Designing a minibinder against a RelE/ParE family toxin

The binder covers a mostly helical face of a type II toxin-antitoxin system RelE/ParE family toxin from Pseudomonadota. The middle of this surface is largely hydrophobic, with charged side chains around it, and the 81-residue minibinder meets it with four strands and a loop. Nothing here is measured: the complexes are predicted structures, and each effect on binding is judged from a computed assessment of the interface.

Target sequence: MPPVPIRVRPRARRDIDAAFGHYLGEAGVEVALHFADEVEQALHLLARQPGLGSHRHAAWLRWPALRSWPLRPWPYVVLYQQLQDHLDIVRVLHTARDIAASLAGADDQG

Starting binder sequence: DDEVLRQTVANAEEKLGPEMGRFIARNAPGGFELAARSEEHPNRVALRAVNEEEDVVIWVAVDVLPDGSLRLIRVFPIQAS

Structure prediction before any mutation:
Amino acid sequence: MPPVPIRVRPRARRDIDAAFGHYLGEAGVEVALHFADEVEQALHLLARQPGLGSHRHAAWLRWPALRSWPLRPWPYVVLYQQLQDHLDIVRVLHTARDIAASLAGADDQG
Amino acid sequence: DDEVLRQTVANAEEKLGPEMGRFIARNAPGGFELAARSEEHPNRVALRAVNEEEDVVIWVAVDVLPDGSLRLIRVFPIQAS
Repeated sequence: MPPVPIRVRPRARRDIDAAFGHYLGEAGVEVALHFADEVEQALHLLARQPGLGSHRHAAWLRWPALRSWPLRPWPYVVLYQQLQDHLDIVRVLHTARDIAASLAGADDQG
Repeated sequence: DDEVLRQTVANAEEKLGPEMGRFIARNAPGGFELAARSEEHPNRVALRAVNEEEDVVIWVAVDVLPDGSLRLIRVFPIQAS
């Protein structure tokens, strides 16, 4: 089956860029490039198999369609949902972050 | 030596070929800035470009070769669409 189209929300793109920049500053070019490769591979995998992610956060976040996919061994999780015609990448969050606050937009206020 | 490196990469769009140059001009009109140097590969650098109007960030990793030319290692563009 062909993969579903991927749509990365602007906020998820900023999440990914910030994580890349973090590894670039803290661990160097090669680690950051490895992170970038793992993000892209994960998104491509989820586009082929959207049902792989867990609904573990759906009930307590009151978001039934939301799935999560861990970027192991990286401490990040891809939060996404399958919509009618594409895979919607909602956020890519550090696992120590408060997911509920992040999805409510609390961390994008200046 | 960071100033020499910055000057060397200032023309990255010209040195990476016409297809990549058009991509860069379209998405990063302010050019690239040096973001990091590799500790494992002394001639390898990560460049960052931001188009704030389109909220686009482009990361490019290159090797700076002895003759001053650039060898593309990786492009990491994330698009919000």

At the start, the binder's third and fourth strands lie over the target's I16, F20, L24, L33 and A36, while its loop from S38 to H41 sits by the target's V29 and E30. Each mutant carries one replacement and is compared with the running best, initially the starting design.

The first mutant, W59L, is predicted to impair binding severely. The binder's W59, on the third strand, rests against the target's F20, G21 and L24, and with leucine there the complex has no reliable predicted arrangement. Leucine is hydrophobic too, but smaller and branched, so it probably cannot cover this patch as a flat ring does.

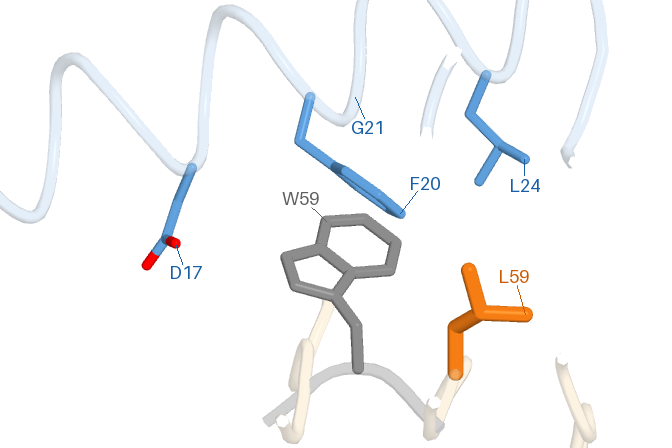
The binder's W59L replacement beside target D17, F20, G21 and L24, with the old side chain in gray, the new one in orange and target residues in blue. Dashes in these pictures mark polar contacts in a single prediction; the text follows the consensus of the predictions, so the two can differ.

R74V is computed to be highly unfavorable. From the fourth strand, the binder's R74 lies along the target's L33 and A36 and forms salt bridges with its D37 and E40. Valine has neither the reach nor the charge for those acids, and the binder's placement becomes uncertain.

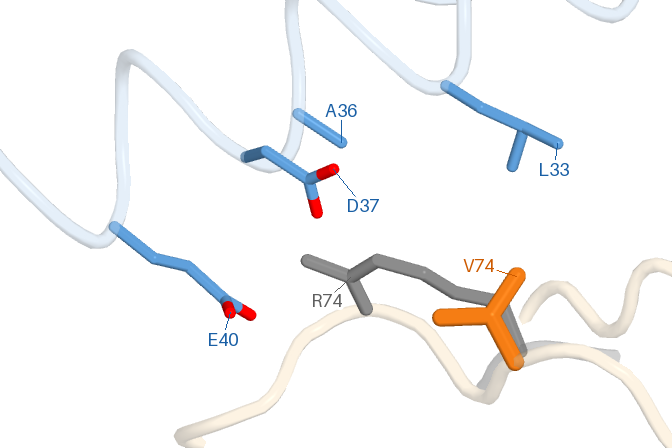
R74V, laid onto the earlier design's pose, with target L33, A36, D37 and E40.

R37K is predicted to leave binding about the same. On the binder's first strand, arginine and lysine alike only graze the target's V29, so a swap that keeps the charge has little to alter. Arginine stays.

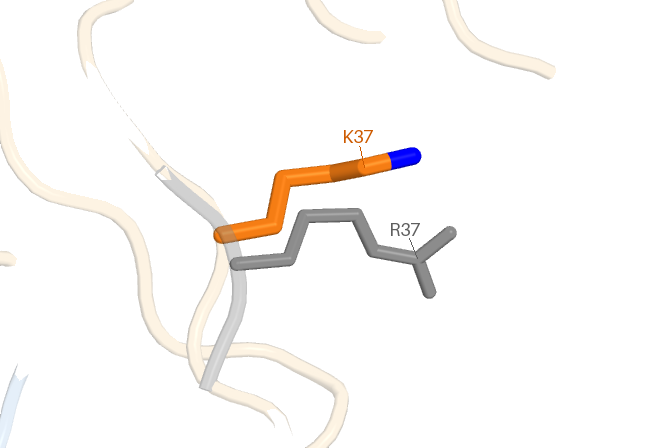
R37K, with no target residue close enough to be drawn.

The R74S mutant is predicted to diminish binding sharply. Serine can hydrogen-bond, but it is neutral and very short, a poor stand-in for an arginine that stretches past the target's L33 and A36 to D37 and E40. No dependable binding mode emerges.

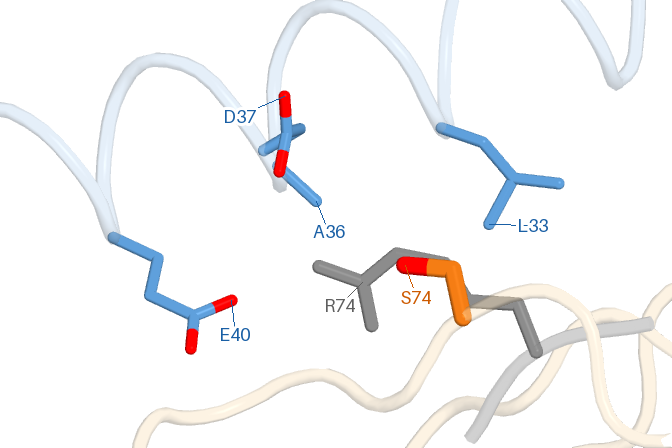
R74S with target L33, A36, D37 and E40.

With R74N, the computed effect is strongly unfavorable, and the docking is again unresolved. Asparagine offers an amide as a hydrogen-bond donor, but cannot make the arginine's salt bridges to the target's D37 and E40. Polarity alone seems insufficient here.

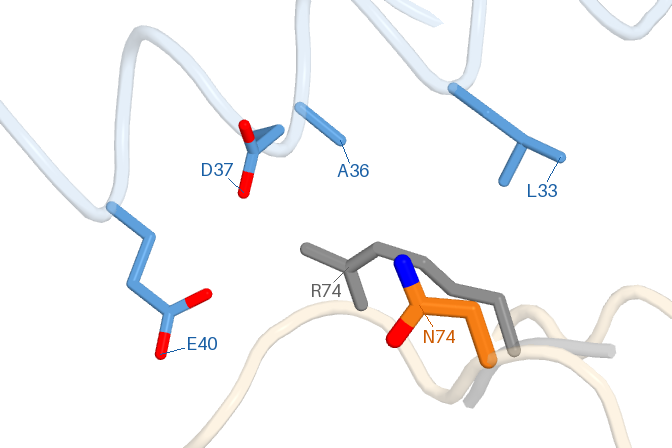
R74N with target L33, A36, D37 and E40.

R74K is predicted to improve binding. Lysine keeps the salt bridges to the target's D37 and E40 and the packing against L33 and A36, and now also rests against D37. It preserves a positive charge on a long aliphatic stem, and its slimmer tip may settle more easily beside the acids. This mutant becomes the running best.

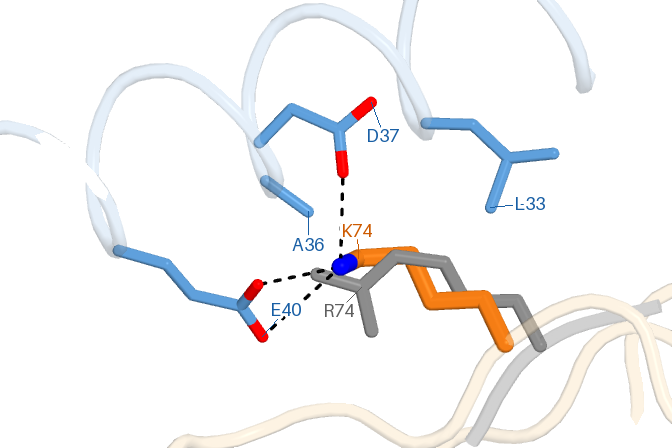
R74K with target L33, A36, D37 and E40.

Next, K74Q is predicted to impair binding greatly. Glutamine has much of lysine's length but no charge to pair with the target's D37 and E40, and the binder cannot be placed with any certainty. That points to charge, beyond reach alone, as the requirement.

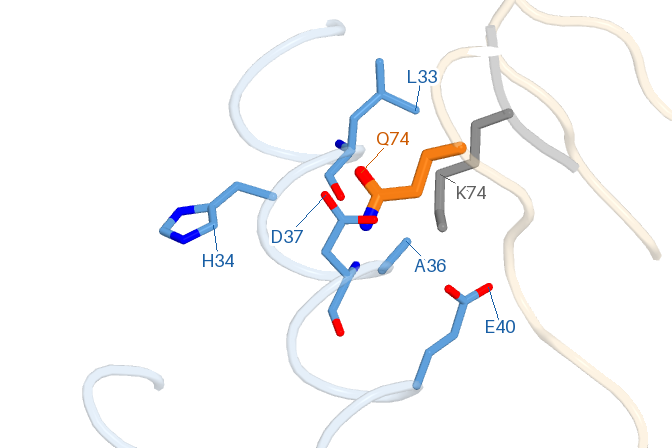
K74Q, laid onto the earlier design's pose, with target L33, H34, A36, D37 and E40.

The binder replacement A36I is computed to be very unfavorable. This first-strand alanine touches the target's L24, and the isoleucine mutant yields no trustworthy complex. A bigger hydrophobic group might look attractive beside a leucine, but the likely reading is that there is no room for it.

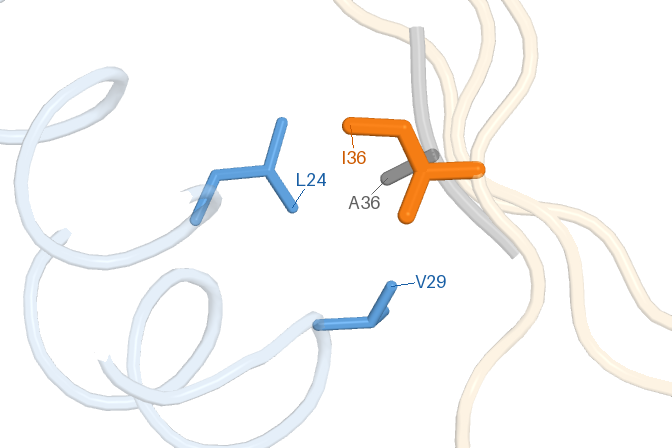
The binder's A36I replacement with target L24 and V29.

K74W is predicted to diminish binding drastically. Tryptophan could in principle cover the target's L33 and A36, as the lysine stem does, but it leaves D37 and E40 without their positive partner. The docking is indeterminate, suggesting that hydrophobic bulk cannot make up for the charge.

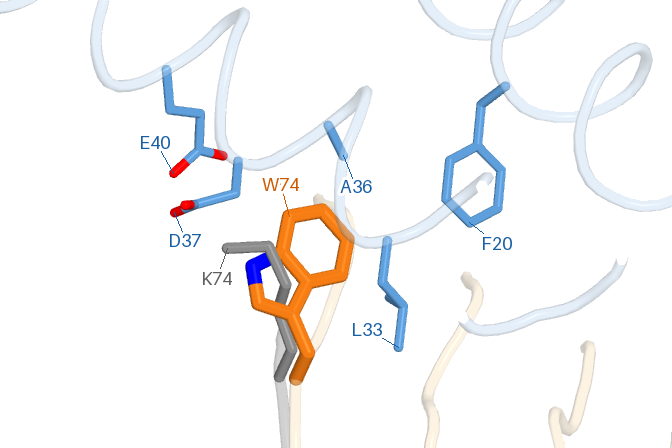
K74W with target F20, L33, A36, D37 and E40.

W59Y is predicted to boost binding greatly. In the running best, the tryptophan hydrogen-bonds to the target's D17 and lies against D17, F20, G21 and L24. Tyrosine keeps all of this except the contact with G21. Elsewhere, binder V57 gains packing against target R13, and binder I78 against target D17, although binder R48 comes near the like-charged R13 and binder K74 loses its packing on D37 while keeping the salt bridge.

Given the leucine result, this position seems to suit an aromatic ring with a hydrogen-bond donor. The narrower ring may let neighboring residues settle closer, though the contacts do not fully explain so large a gain. The running best now carries R74K and W59Y.

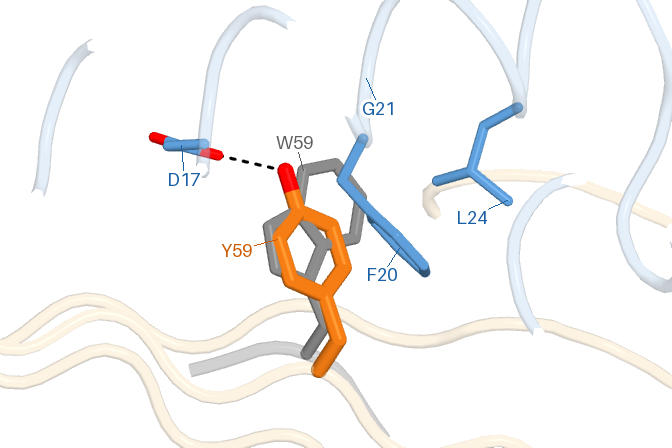
W59Y with target D17, F20, G21 and L24.

On this background, K74N is computed to be strongly unfavorable. The lysine had been touching the target's L33 and pairing with D37 and E40, and asparagine again leaves the binder without a well-defined position. Tyrosine at 59 apparently does not relieve the need for that charge.

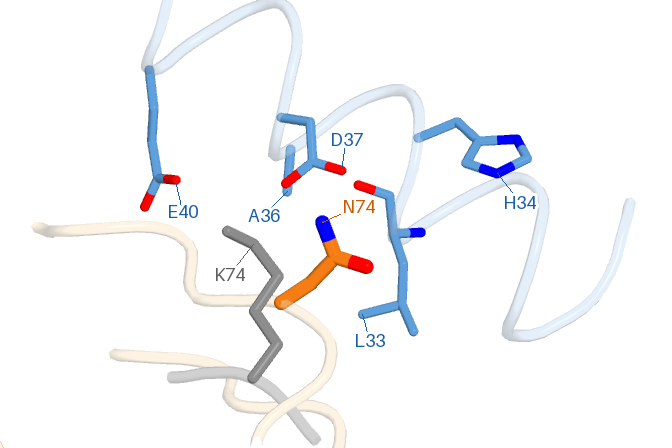
K74N, laid onto the earlier design's pose, with target L33, H34, A36, D37 and E40.

For F76H, the prediction is badly impaired binding. The binder's F76, on the fourth strand, nestles among the target's I16, F20, A36 and E40. Histidine keeps a ring, but a smaller, polar one that is probably ill suited to this mostly nonpolar site, and no convincing complex results.

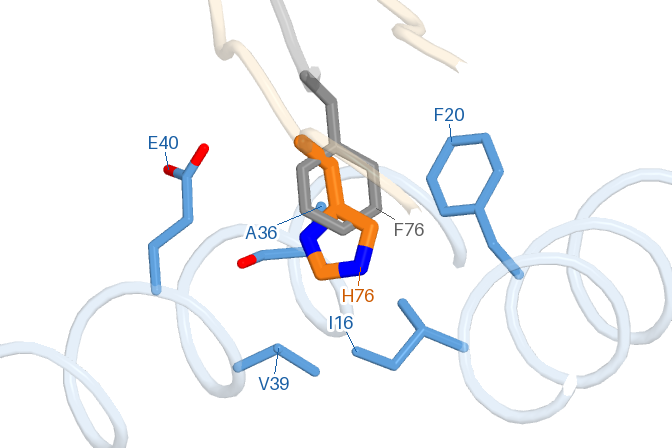
F76H, laid onto the earlier design's pose, with target I16, F20, A36, V39 and E40.

F76V is also predicted to diminish binding severely, leaving the binder's position in doubt. Valine is nonpolar but presumably far too short to fill the space that phenylalanine occupies between the target's I16, F20 and A36.

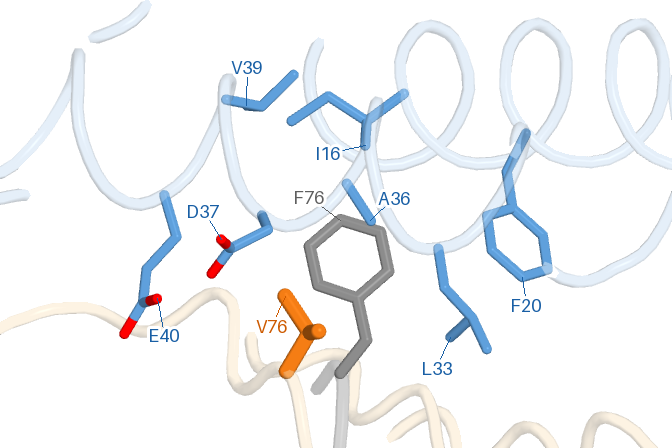
F76V with target I16, F20, L33, A36, D37, V39 and E40.

Q79V is computed to be unfavorable. At this fourth-strand position, both side chains only brush the target's V8 and R13. The mutant even gains contacts elsewhere: binder E52 forms a salt bridge with target R13, and binder D55 touches target P10 and pairs with R14. These changes do not explain the decline, and glutamine is kept.

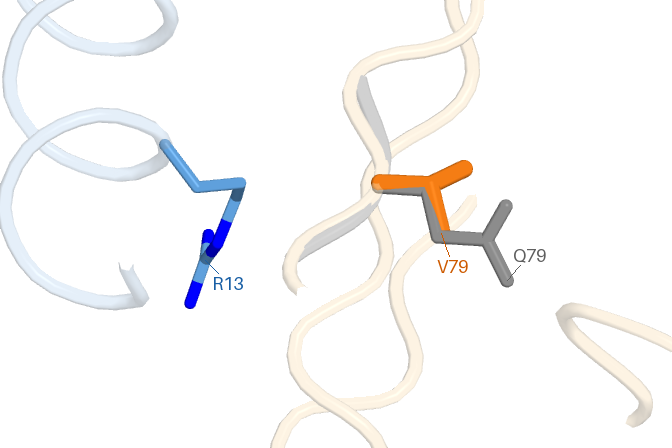
Q79V with target R13.

The F76L mutant is predicted to impair binding heavily. Leucine keeps the contact with the target's F20 and picks up D17, but loses I16, A36 and E40. Binder P77 now meets target R13, and binder I78 meets target E40. The salt bridges from binder R48 to target D17 and from binder D55 to target R13 disappear, as does the close approach of R48 to R13. The strand appears to shift, and together with histidine and valine, this suggests that the site needs a large nonpolar ring.

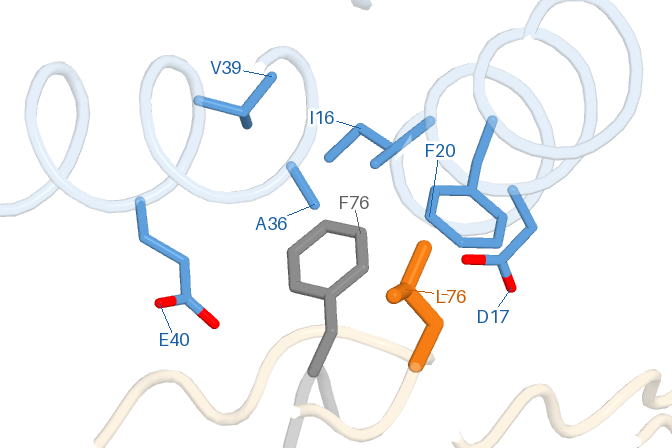
F76L with target I16, D17, F20, A36, V39 and E40.

I78L is computed to be highly unfavorable. The binder's fourth-strand isoleucine lies against the target's R13, I16 and D17, whereas leucine touches E40 instead. As with F76L, binder P77 meets target R13, binder R48 leaves R13, and the binder's R48 and D55 lose their salt bridges. Since the two side chains are isomers, shape is the likely cause: isoleucine's beta branch suits a strand and may hold this one in place.

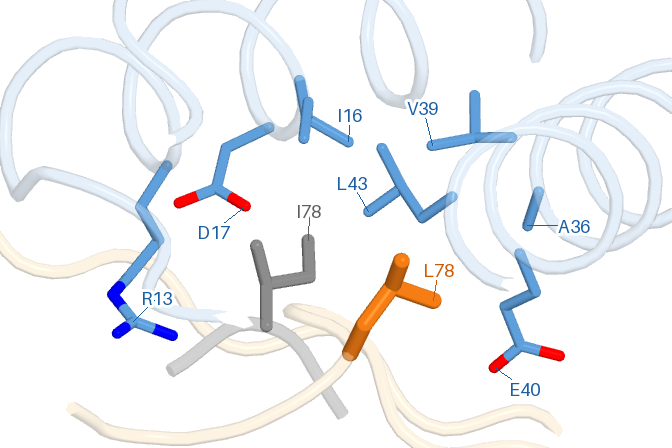
I78L with target R13, I16, D17, A36, V39, E40 and L43.

The binder replacement E40L is predicted to diminish binding sharply. This loop glutamate rests against the target's E30, so removing a like charge might seem helpful, yet the leucine mutant has no credible docked arrangement. The contacts do not explain this; perhaps the glutamate supports its own loop, near the binder's H41 and R44.

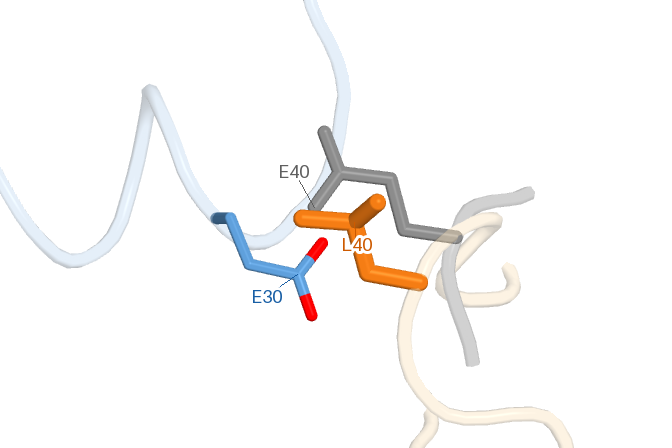
The binder's E40L replacement with target E30.

The best design overall carries R74K and W59Y. It is predicted to improve binding greatly over the start, and its interface is modelled with confidence.

Final binder sequence: DDEVLRQTVANAEEKLGPEMGRFIARNAPGGFELAARSEEHPNRVALRAVNEEEDVVIYVAVDVLPDGSLRLIKVFPIQAS

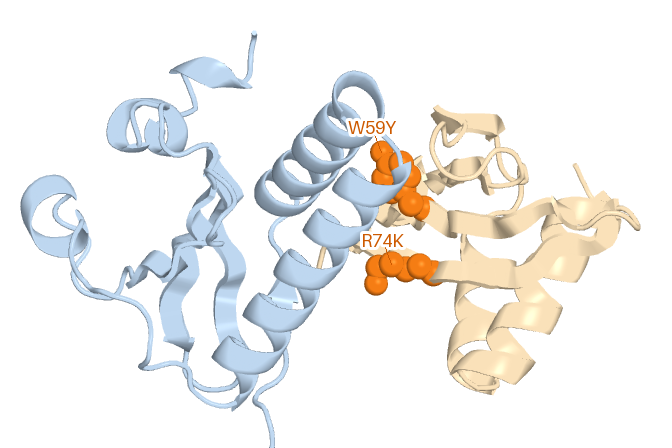
The whole final complex, with the target in pale blue, the binder in pale orange and the side chains that differ from the start as orange spheres.

For this target, the predictions favor a long, positively charged side chain at binder position 74, lysine over arginine, to pair with the target's D37 and E40. At 59 they favor an aromatic hydrogen-bond donor, tyrosine over tryptophan, that covers the target's F20 and L24 and reaches D17. They favor phenylalanine at 76, among the target's I16, F20 and A36, and isoleucine at 78, against its R13, I16 and D17. Around this core, the binder's R44, R48 and D55 make modelled salt bridges with the target's E30, D17 and R13, respectively, though none of these is tested by replacement.

The predictions argue against neutral residues at binder position 74, leucine at 59 or 78, smaller or polar substitutes at 76, and added bulk at 36. They also favor keeping the binder's E40 and Q79 over the hydrophobic alternatives tried, even though their contacts give little reason to expect it.